# A minibinder against an enterococcal effector-binding protein

A lone tyrosine stood out in this binding site, on a helical face where two nearby glycines left the backbone exposed. The target was an integron-associated effector binding protein domain-containing protein from Enterococcus, possibly a single domain of it, and the binder was a three-helix protein of 64 residues. All structures and binding effects described here were inferred by computation, not observed in experiments.

Target sequence: MLKIVEREAQTVYGWITTLQSTNSPEELAEISKQKMRAKEAYASKVEGDLLAVNAVIDGDQCYLVGNTDSAETRPSVFELPTGSYACFELSYTDQVELDQLIGQSYGELMQNDTYQIAGNFNLEEYTGVGKVSFYAPVKKKAE

Starting binder sequence: MTEAVRRLMQAFIDQMDKWSPFNLYYGFKSVLRLSGVEGIEEIAEEFFRQLMERVEELRRAERQ

Backbone model:
């Protein structure tokens, strides 16, 4: 069953990685590696909460890793808007599996009769070892 | 491939400016698998090719 959560606007302060282009599906593991390295770099410098935002910025696929505390050392900013989000509680063992589960979440959204995707970003909120709450912005479909 | 699969493929491609090719690729394969479609890997490879063409079109439009 699709879980819908209302979120208030939030700002994420972090570091952006521009994810590489791929010409074939077998290269997708390299993107997973980029995401893993970005989160590892963040965790080596920052204790506490880890948020990751996937967003299309100026035609590029970007991955921002950060938290909600402002800091000069985390200069990149993403504004999460107020609104409805689909929420998926995901358990994973490695980054490739997580990216597949995130994709599966989008597949479920595409098949939903009530809600449609309403933005060009999504949020990964890490809640524990091997655990993430995945949020994608949604709105009700026109009937 | 069938017309139903082609329409599903186009529906996912139409989300290109909202989702990454990464999410779309895995999401599309997941829907095909749940629907019992045969030849998923070949269909998914064609889907990915069309995704990458769409990405290039969007990139060109933004560069002006």
């Amino acid at each position: 069953m699709l879980k819908i959560v209302e979120r208030e606007a939030q700002t994420v302060y972090g570091w952006i990685t521009t994810l590489q282009s791929t010409n074939s599906p077998e290269e997708l593991a390299e993107i997973s590696k980029q995401k893993m390295r970005a989160k590892e770099a963040y965790a080596s410098k920052v204790e506490g909460d880890l948020l990751a935002v996937n967003a299309v910025i100026d035609g590029d696929q970007c991955y921002l890793v950060g938290n909600t505390d402002s800091a000069e050392t985390r200069p990149s900013v993403f504004e999460l808007p107020t609104g409805s989000y689909a929420c998926f509680e995901l358990s994973y063992t490695d980054q490739v599996e997580l990216d597949q589960l995130i994709g599966q979440s989008y597949g479920e959204l595409m098949q939903n009769d009530t809600y449609q995707i309403a933005g060009n970003f999504n949020l990964e909120e890490y809640t524990g070892v091997g655990k993430v709450s995945f949020y994608a912005p949604v709105k009700k479909k026109a009937e | 491939m069938t017309e139903a699969v082609r329409r599903l493929m186009q529906a996912f491609i139409d989300q290109m400016d909202k989702w990454s090719p990464f999410n779309l690729y895995y999401g599309f394969k997941s829907v095909l698998r749940l629907s019992g479609v045969e030849g998923i890997e070949e269909i998914a490879e064609e889907f990915f090719r069309q995704l990458m063409e769409r990405v290039e079109e969007l990139r060109r439009a933004e560069r002006q």

In the starting model, the binder's second helix lay against that tyrosine, target Tyr106, and reached across to target Leu28 and Ile31. Its first helix and the following loop covered target Met110, while its third helix met the target loops around Ser21 and Gly59. Each trial made one or more replacements in the working design, meaning the best binder up to that point.

## The central helix and its flank

In the first trial, Tyr26Lys was predicted to weaken binding greatly. The binder's tyrosine had rested against target Leu28, Asp99, Gln100 and Gly103, and with lysine the complex could no longer be modelled reliably. A positive charge near an aspartate might look attractive, but a thin, flexible chain probably could not replace a broad ring covering both hydrocarbon and backbone.

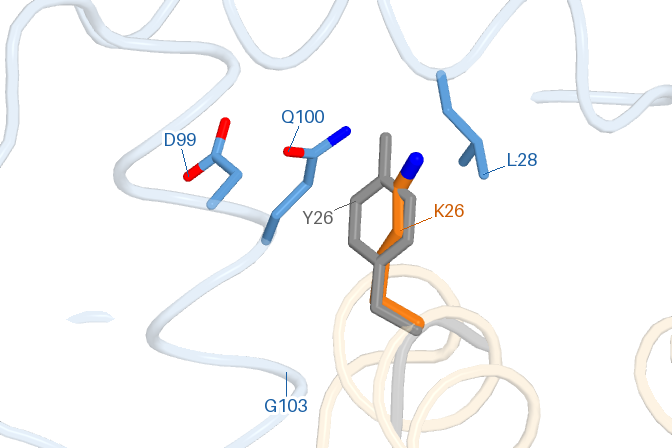
Tyr26Lys, with the old side chain in gray, the new one in orange, and target Leu28, Asp99, Gln100 and Gly103 in blue. Only one of the repeated predictions is pictured each time, with dashes for its possible hydrogen bonds; a bond that most other predictions lack is treated as absent in the text.

Phe22Met, one turn earlier, was predicted to strengthen binding greatly and entered the working design. Methionine touched the same target residues as phenylalanine, namely Leu28, Ile31 and Asp99, while binder Glu62 lost a hydrogen bond to the backbone of target Gly59. These contacts did not explain the gain, though a flexible side chain may have fitted more comfortably than a rigid ring.

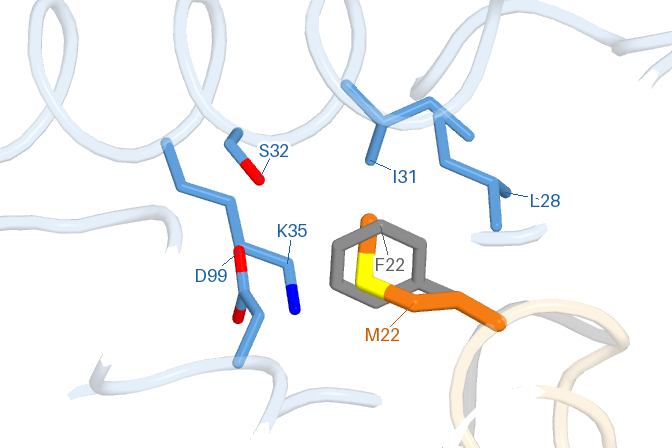
Phe22Met beside target Leu28, Ile31, Ser32, Lys35 and Asp99.

Phe12Ile/Val31Ala brought a large predicted weakening and was set aside. Isoleucine still met target Met110 from the first helix, but alanine hardly reached target Gly107 and Gln111, which valine had covered. Binder Gln15 and Trp19 also came away from target Met110. Thinner packing along this target helix was a plausible cause, although neither replacement was tested alone.

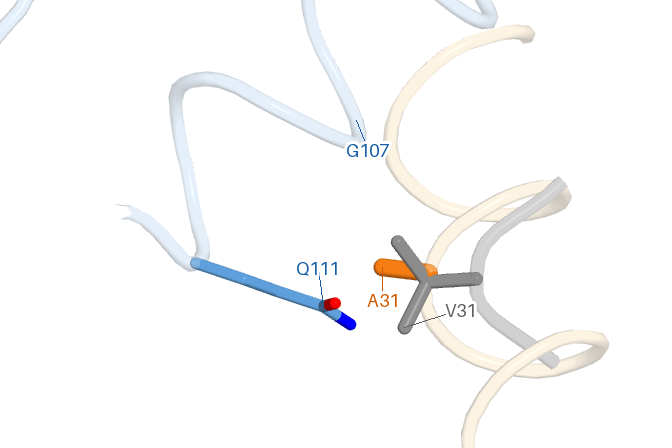
Val31Ala opposite target Gly107 and Gln111.

## The binder loop and the target's proline patch

Met16Ala/Asp17Pro/Phe48His was predicted to leave binding about the same, so the working design stood. The two loop positions had little contact with the target before or after. On the third helix, phenylalanine had lain against target Asn23, Ser24, Pro25 and Leu28. Histidine kept the middle two and hydrogen-bonded to target Thr22, perhaps an even trade of packing for polar contact.

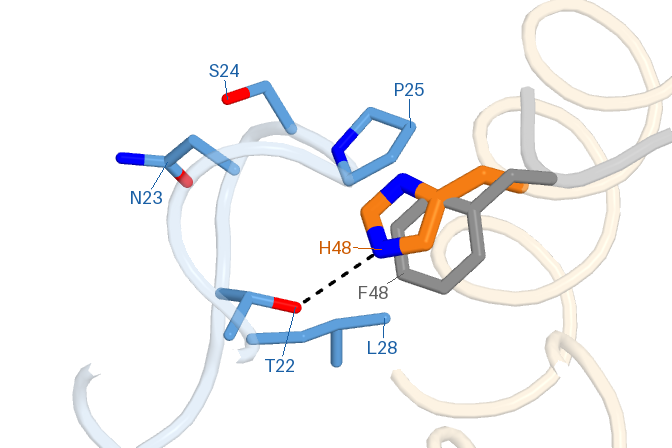
Phe48His with target Thr22, Asn23, Ser24, Pro25 and Leu28.

The next trial, Phe12Met/Trp19Lys/Tyr25Glu, was predicted to weaken binding severely and gave no dependable placement of the binder. Binder Phe12 had covered target Met110, binder Trp19 had spanned target Tyr106, Met110 and Ile117, and binder Tyr25 had leaned on target Pro25 and Leu28. Removing these rings while putting charges against hydrophobic surfaces was probably too costly, but the blame could not be divided.

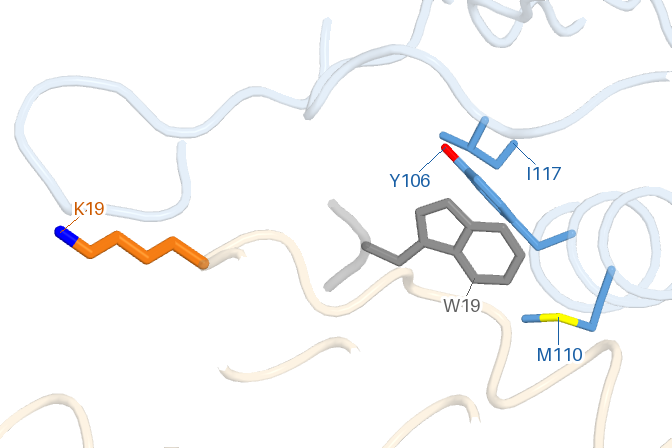
Trp19Lys laid onto the earlier design's pose, with target Tyr106, Met110 and Ile117.

Trp19Val/Asn23Ala/Phe48His was predicted to strengthen binding, and all three replacements were carried forward. Valine gave up target Met110 but stayed on Tyr106 and Ile117, alanine kept asparagine's contact with target Tyr106, and histidine again bonded to target Thr22. Binder Gln15 now reached target Ile117, binder Ser20 met target Gln61, and binder Arg59 hydrogen-bonded to target Ser21. Smaller nonpolar residues may have let the binder settle around the tyrosine, though the gain belonged to the set.

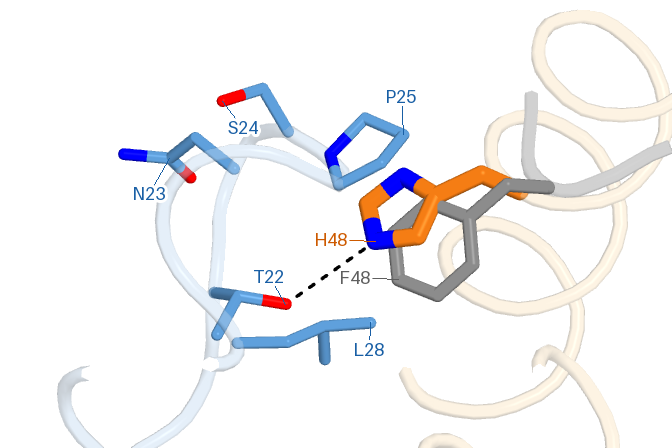
Phe48His against target Thr22 through Pro25, and Leu28.

With Pro21Leu/His48Leu, binding was predicted to weaken sharply. The proline, at the start of the second helix, had only grazed target Gln61, whereas the histidine had engaged target Thr22, Ser24 and Pro25. Neither leucine found a lasting partner, and the binder shifted on the target. Losing the proline's backbone restraint, the ring at position 48, or both could have been responsible.

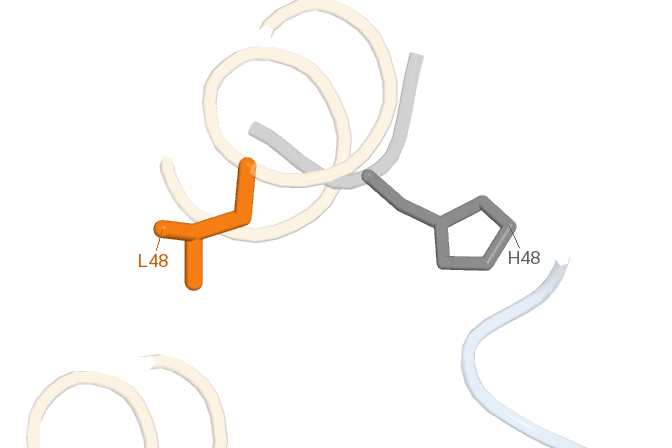
His48Leu, with the previous binder laid onto the variant's pose.

## Around target Leu28 and Ile31

Met22Gln made no appreciable difference to predicted binding and was not kept. Glutamine preserved the packing against target Leu28, Ile31 and Asp99, and added hydrogen bonds to target Ser32 and the Leu28 backbone. Those bonds may only have repaid the cost of taking an amide out of water.

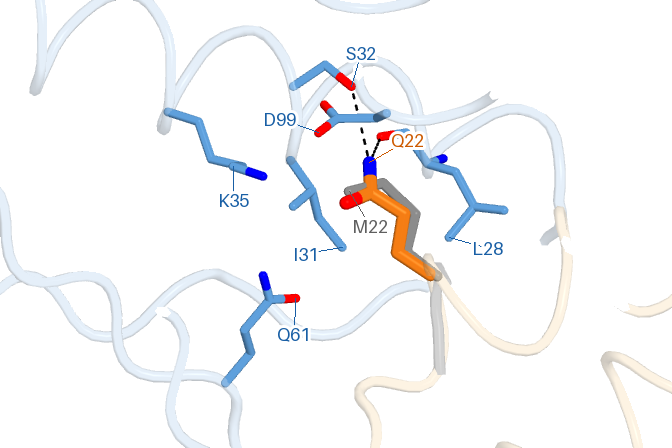
Met22Gln among target Leu28, Ile31, Ser32, Lys35, Gln61 and Asp99.

Gln15Val/Met22Gln/His48Trp also left predicted binding essentially level. Binder Gln22 behaved as before, and valine held target Met110 but lost Ile117. Tryptophan spread from target Thr22 through Pro25 and onto Leu28, with a hydrogen bond to the target Asn23 backbone replacing the one to Thr22. The broader coverage brought no net benefit in this combination.

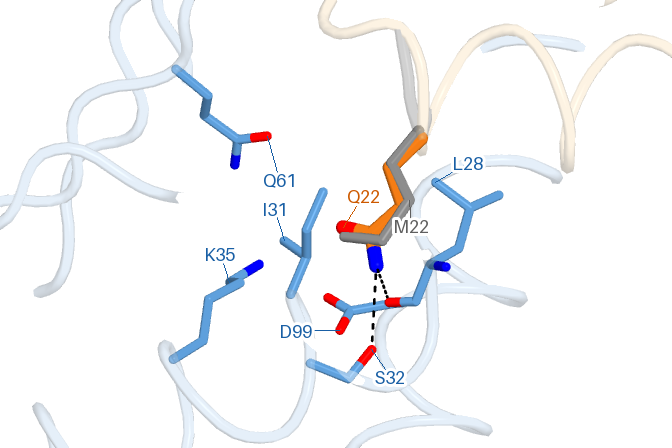
Met22Gln with target Leu28, Ile31, Ser32 and Asp99 among its neighbours.

For Asp17Ser/Met22Gln, the prediction was again little change in binding. Serine, like aspartate, only brushed target Val56 and Asn120. The glutamine's hydrogen bonds now extended to target Lys35 and Asp99, and binder Lys18 bonded to the backbone of target Ile117. Even this richer polar network did not displace the working design.

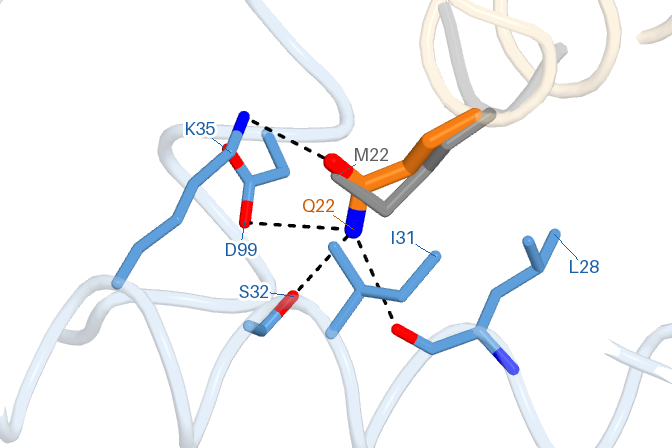
Met22Gln facing target Leu28, Ile31, Ser32, Lys35 and Asp99.

## The edges at target Ile117 and Gln104

Phe12Tyr/Asp17Gln/Lys18Gly was predicted to weaken binding. Tyrosine stayed on target Met110, and glutamine gained target Gly119 and Asn120. Lysine had lain along target Ile117 and Gly119, whereas glycine made a backbone hydrogen bond to target Gln61. Binder Val19 left target Tyr106 and Ile117 for Asn54, Ala55 and Val56, suggesting that a more flexible loop had slipped from its hydrophobic seat.

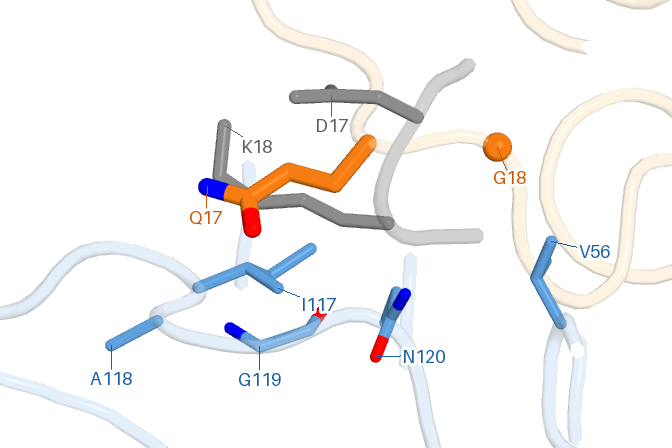
Lys18Gly and Asp17Gln with target Val56, Ile117, Ala118, Gly119 and Asn120.

Ser30Asp, on the second helix, was predicted to be about neutral for binding and was not adopted. Both side chains rested on target Gln104, so this spot apparently accepted a negative charge without rewarding it.

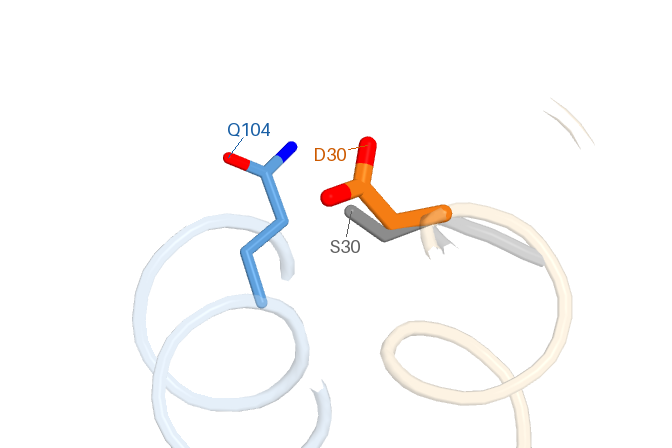
Ser30Asp next to target Gln104.

## The third helix and the target loops

Met16Ala/Glu62Ala was predicted to strengthen binding and became the working design. Position 16 still only skimmed target Val56. The binder's glutamate had held its negative charge close to target Asp58, and alanine kept that contact without the charge. Binder Val55 and Arg59 gained packing and a hydrogen bond, respectively, at target Gly59, and binder Phe12 reached target Gly107. Relief of repulsion was the likeliest explanation, although Glu62Ala was never tried alone.

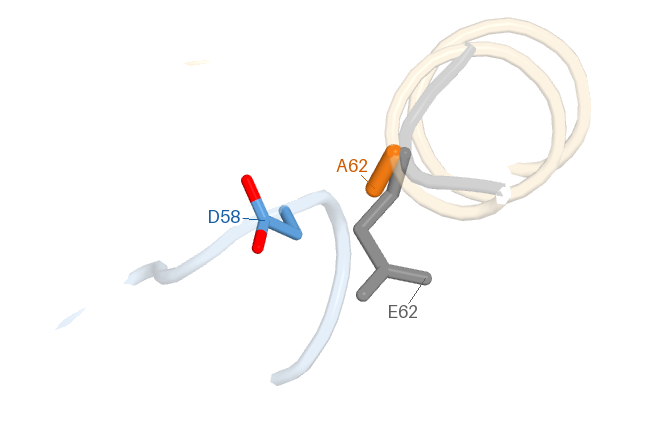
Glu62Ala beside target Asp58.

Arg59Lys left predicted binding much as it was, and arginine stayed. Lysine lost the hydrogen bond to the target Gly59 backbone but still touched that residue, bonded to target Ser21 and formed the salt bridge with target Asp60. Either long, basic side chain seemed to serve.

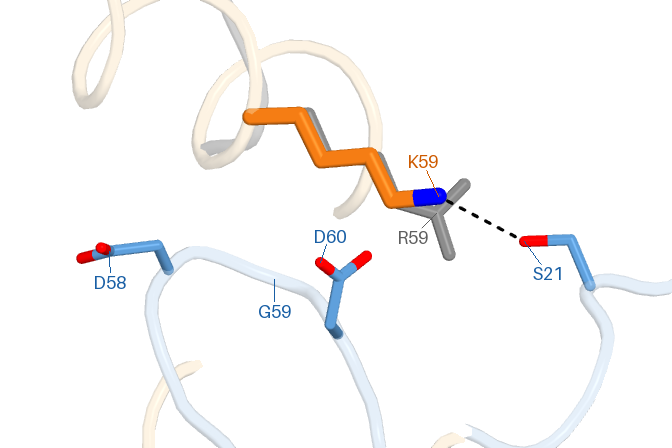
Arg59Lys with target Ser21, Asp58, Gly59 and Asp60.

Leu8Val/Val55Met had no clear effect on predicted binding. Leucine, on the first helix, had scarcely reached target Gln111, so valine had little to lose. Methionine lay on target Gly59 just as binder Val55 had, and its extra length found no new partner.

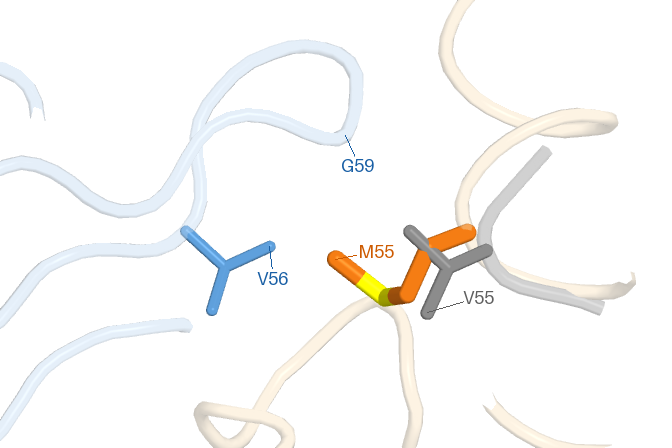
Val55Met near target Val56 and Gly59.

Gln15Val/His48Trp was predicted neither to strengthen nor to weaken binding noticeably. Valine again kept target Met110 and lost Ile117, while tryptophan reached target Leu28 and bonded to the target Asn23 backbone instead of Thr22. Since these two replacements were only ever tried together, a loss at one could have hidden a gain at the other.

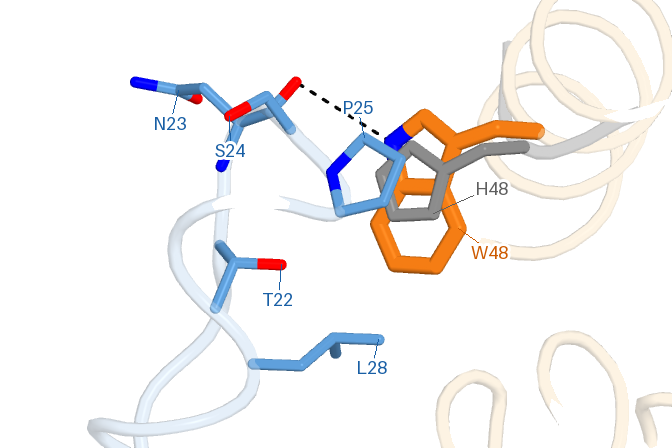
His48Trp against target Thr22, Asn23, Ser24, Pro25 and Leu28.

## Along the target helix from Asp99 to Gln111

Predicted binding held roughly steady with Phe12Tyr/Ala16Gly. Tyrosine retained target Met110 but not Gly107, and glycine remained at the fringe of target Val56. The tolerance of tyrosine here suggested that the loop replacements had caused the earlier loss with Phe12Tyr/Asp17Gln/Lys18Gly.

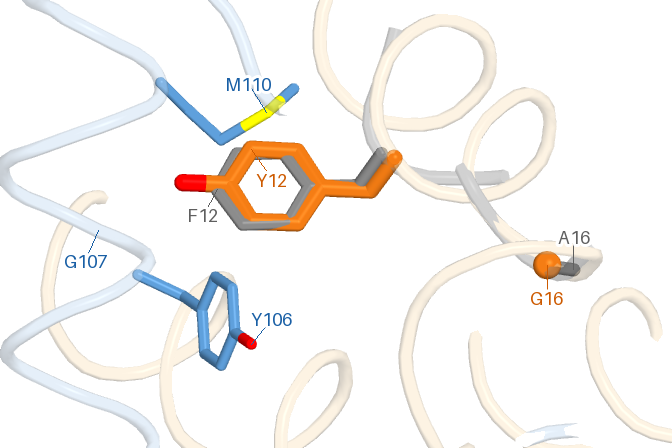
Phe12Tyr and Ala16Gly, with target Tyr106, Gly107 and Met110.

Phe12Ile/Gly27Tyr was predicted to weaken binding. The binder's glycine had sat lightly over target Gly103, Gln104 and Gly107, and tyrosine added packing on target Gly107 and Met110 and a hydrogen bond to Gln111. However, isoleucine kept only target Met110, binder Gln15 and Val19 lost target Ile117, and binder Ser30 lost target Gln104. The new ring may have wedged the helices apart, but Phe12Ile, also present in an earlier weaker variant, could have contributed.

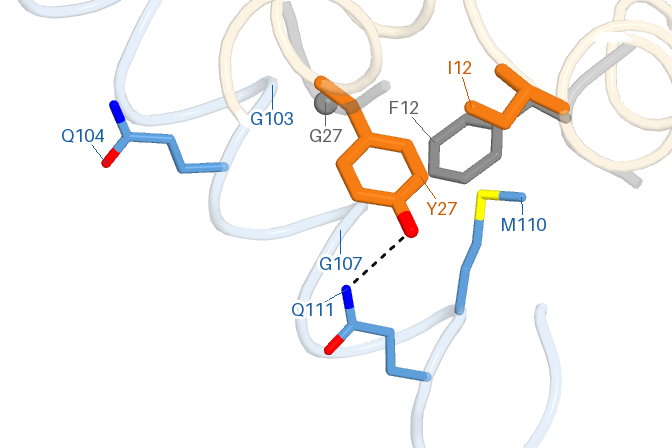
Gly27Tyr and Phe12Ile along target Gly103, Gln104, Gly107, Met110 and Gln111.

Met22Ile/Ser30Gln/Arg59Gln produced no real change in predicted binding. Isoleucine occupied methionine's place against target Leu28, Ile31 and Asp99, and binder Gln30 stayed on target Gln104. Binder Gln59 lost the bond to target Ser21 and replaced the salt bridge to target Asp60 with a hydrogen bond, so a positive charge appeared dispensable, at least in this combination.

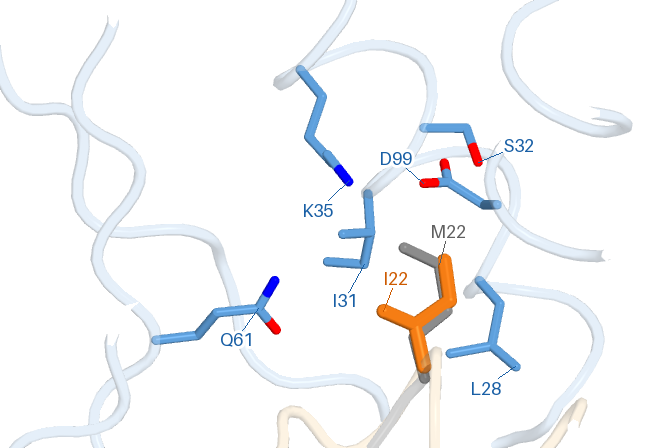
Met22Ile among target Leu28, Ile31, Ser32, Lys35, Gln61 and Asp99.

## The whole interface

The best design overall carried Met16Ala/Trp19Val/Phe22Met/Asn23Ala/Phe48His/Glu62Ala and was predicted to bind far more strongly than the start, with a confidently modelled interface.

Final binder sequence: MTEAVRRLMQAFIDQADKVSPMALYYGFKSVLRLSGVEGIEEIAEEFHRQLMERVEELRRAARQ

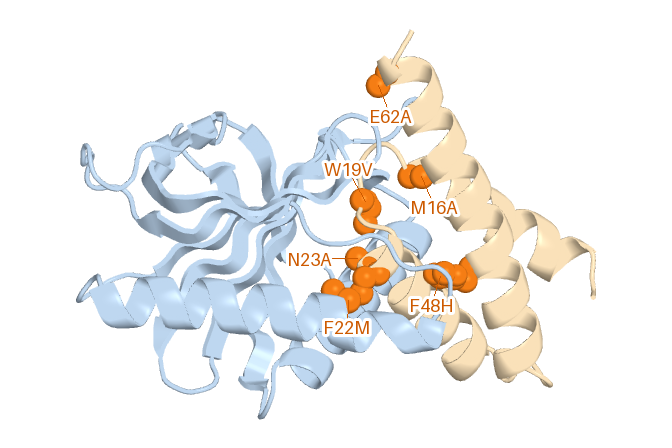
The final complex, with the target in pale blue, the binder in pale orange and the side chains that differ from the start as orange spheres.

The predictions favored a binder whose second helix carried the interface. That meant tyrosine rather than lysine at binder position 26, and a medium-sized, nonaromatic side chain at 22, where methionine was far better than phenylalanine and both glutamine and, in combination, isoleucine were comparable. Small nonpolar residues at binder positions 19 and 23 suited the surface around target Tyr106. Combined replacements also argued, less directly, for keeping binder Lys18, Pro21, Tyr25, Gly27 and Val31, and an aromatic ring at 12 over target Met110.

On the third helix, the predictions favored a ring at binder position 48 against target Pro25, with histidine, phenylalanine and tryptophan all workable. They also supported a long hydrogen-bond donor at 59 and, as one of a pair of replacements, alanine over glutamate at 62, beside target Asp58. Binder positions 16 and 30 were permissive. The changes to avoid were charges in place of rings on hydrophobic patches and, probably, a loosened loop or bulk opposite the target's helical glycines. Extra hydrogen bonds alone were no assurance of stronger predicted binding.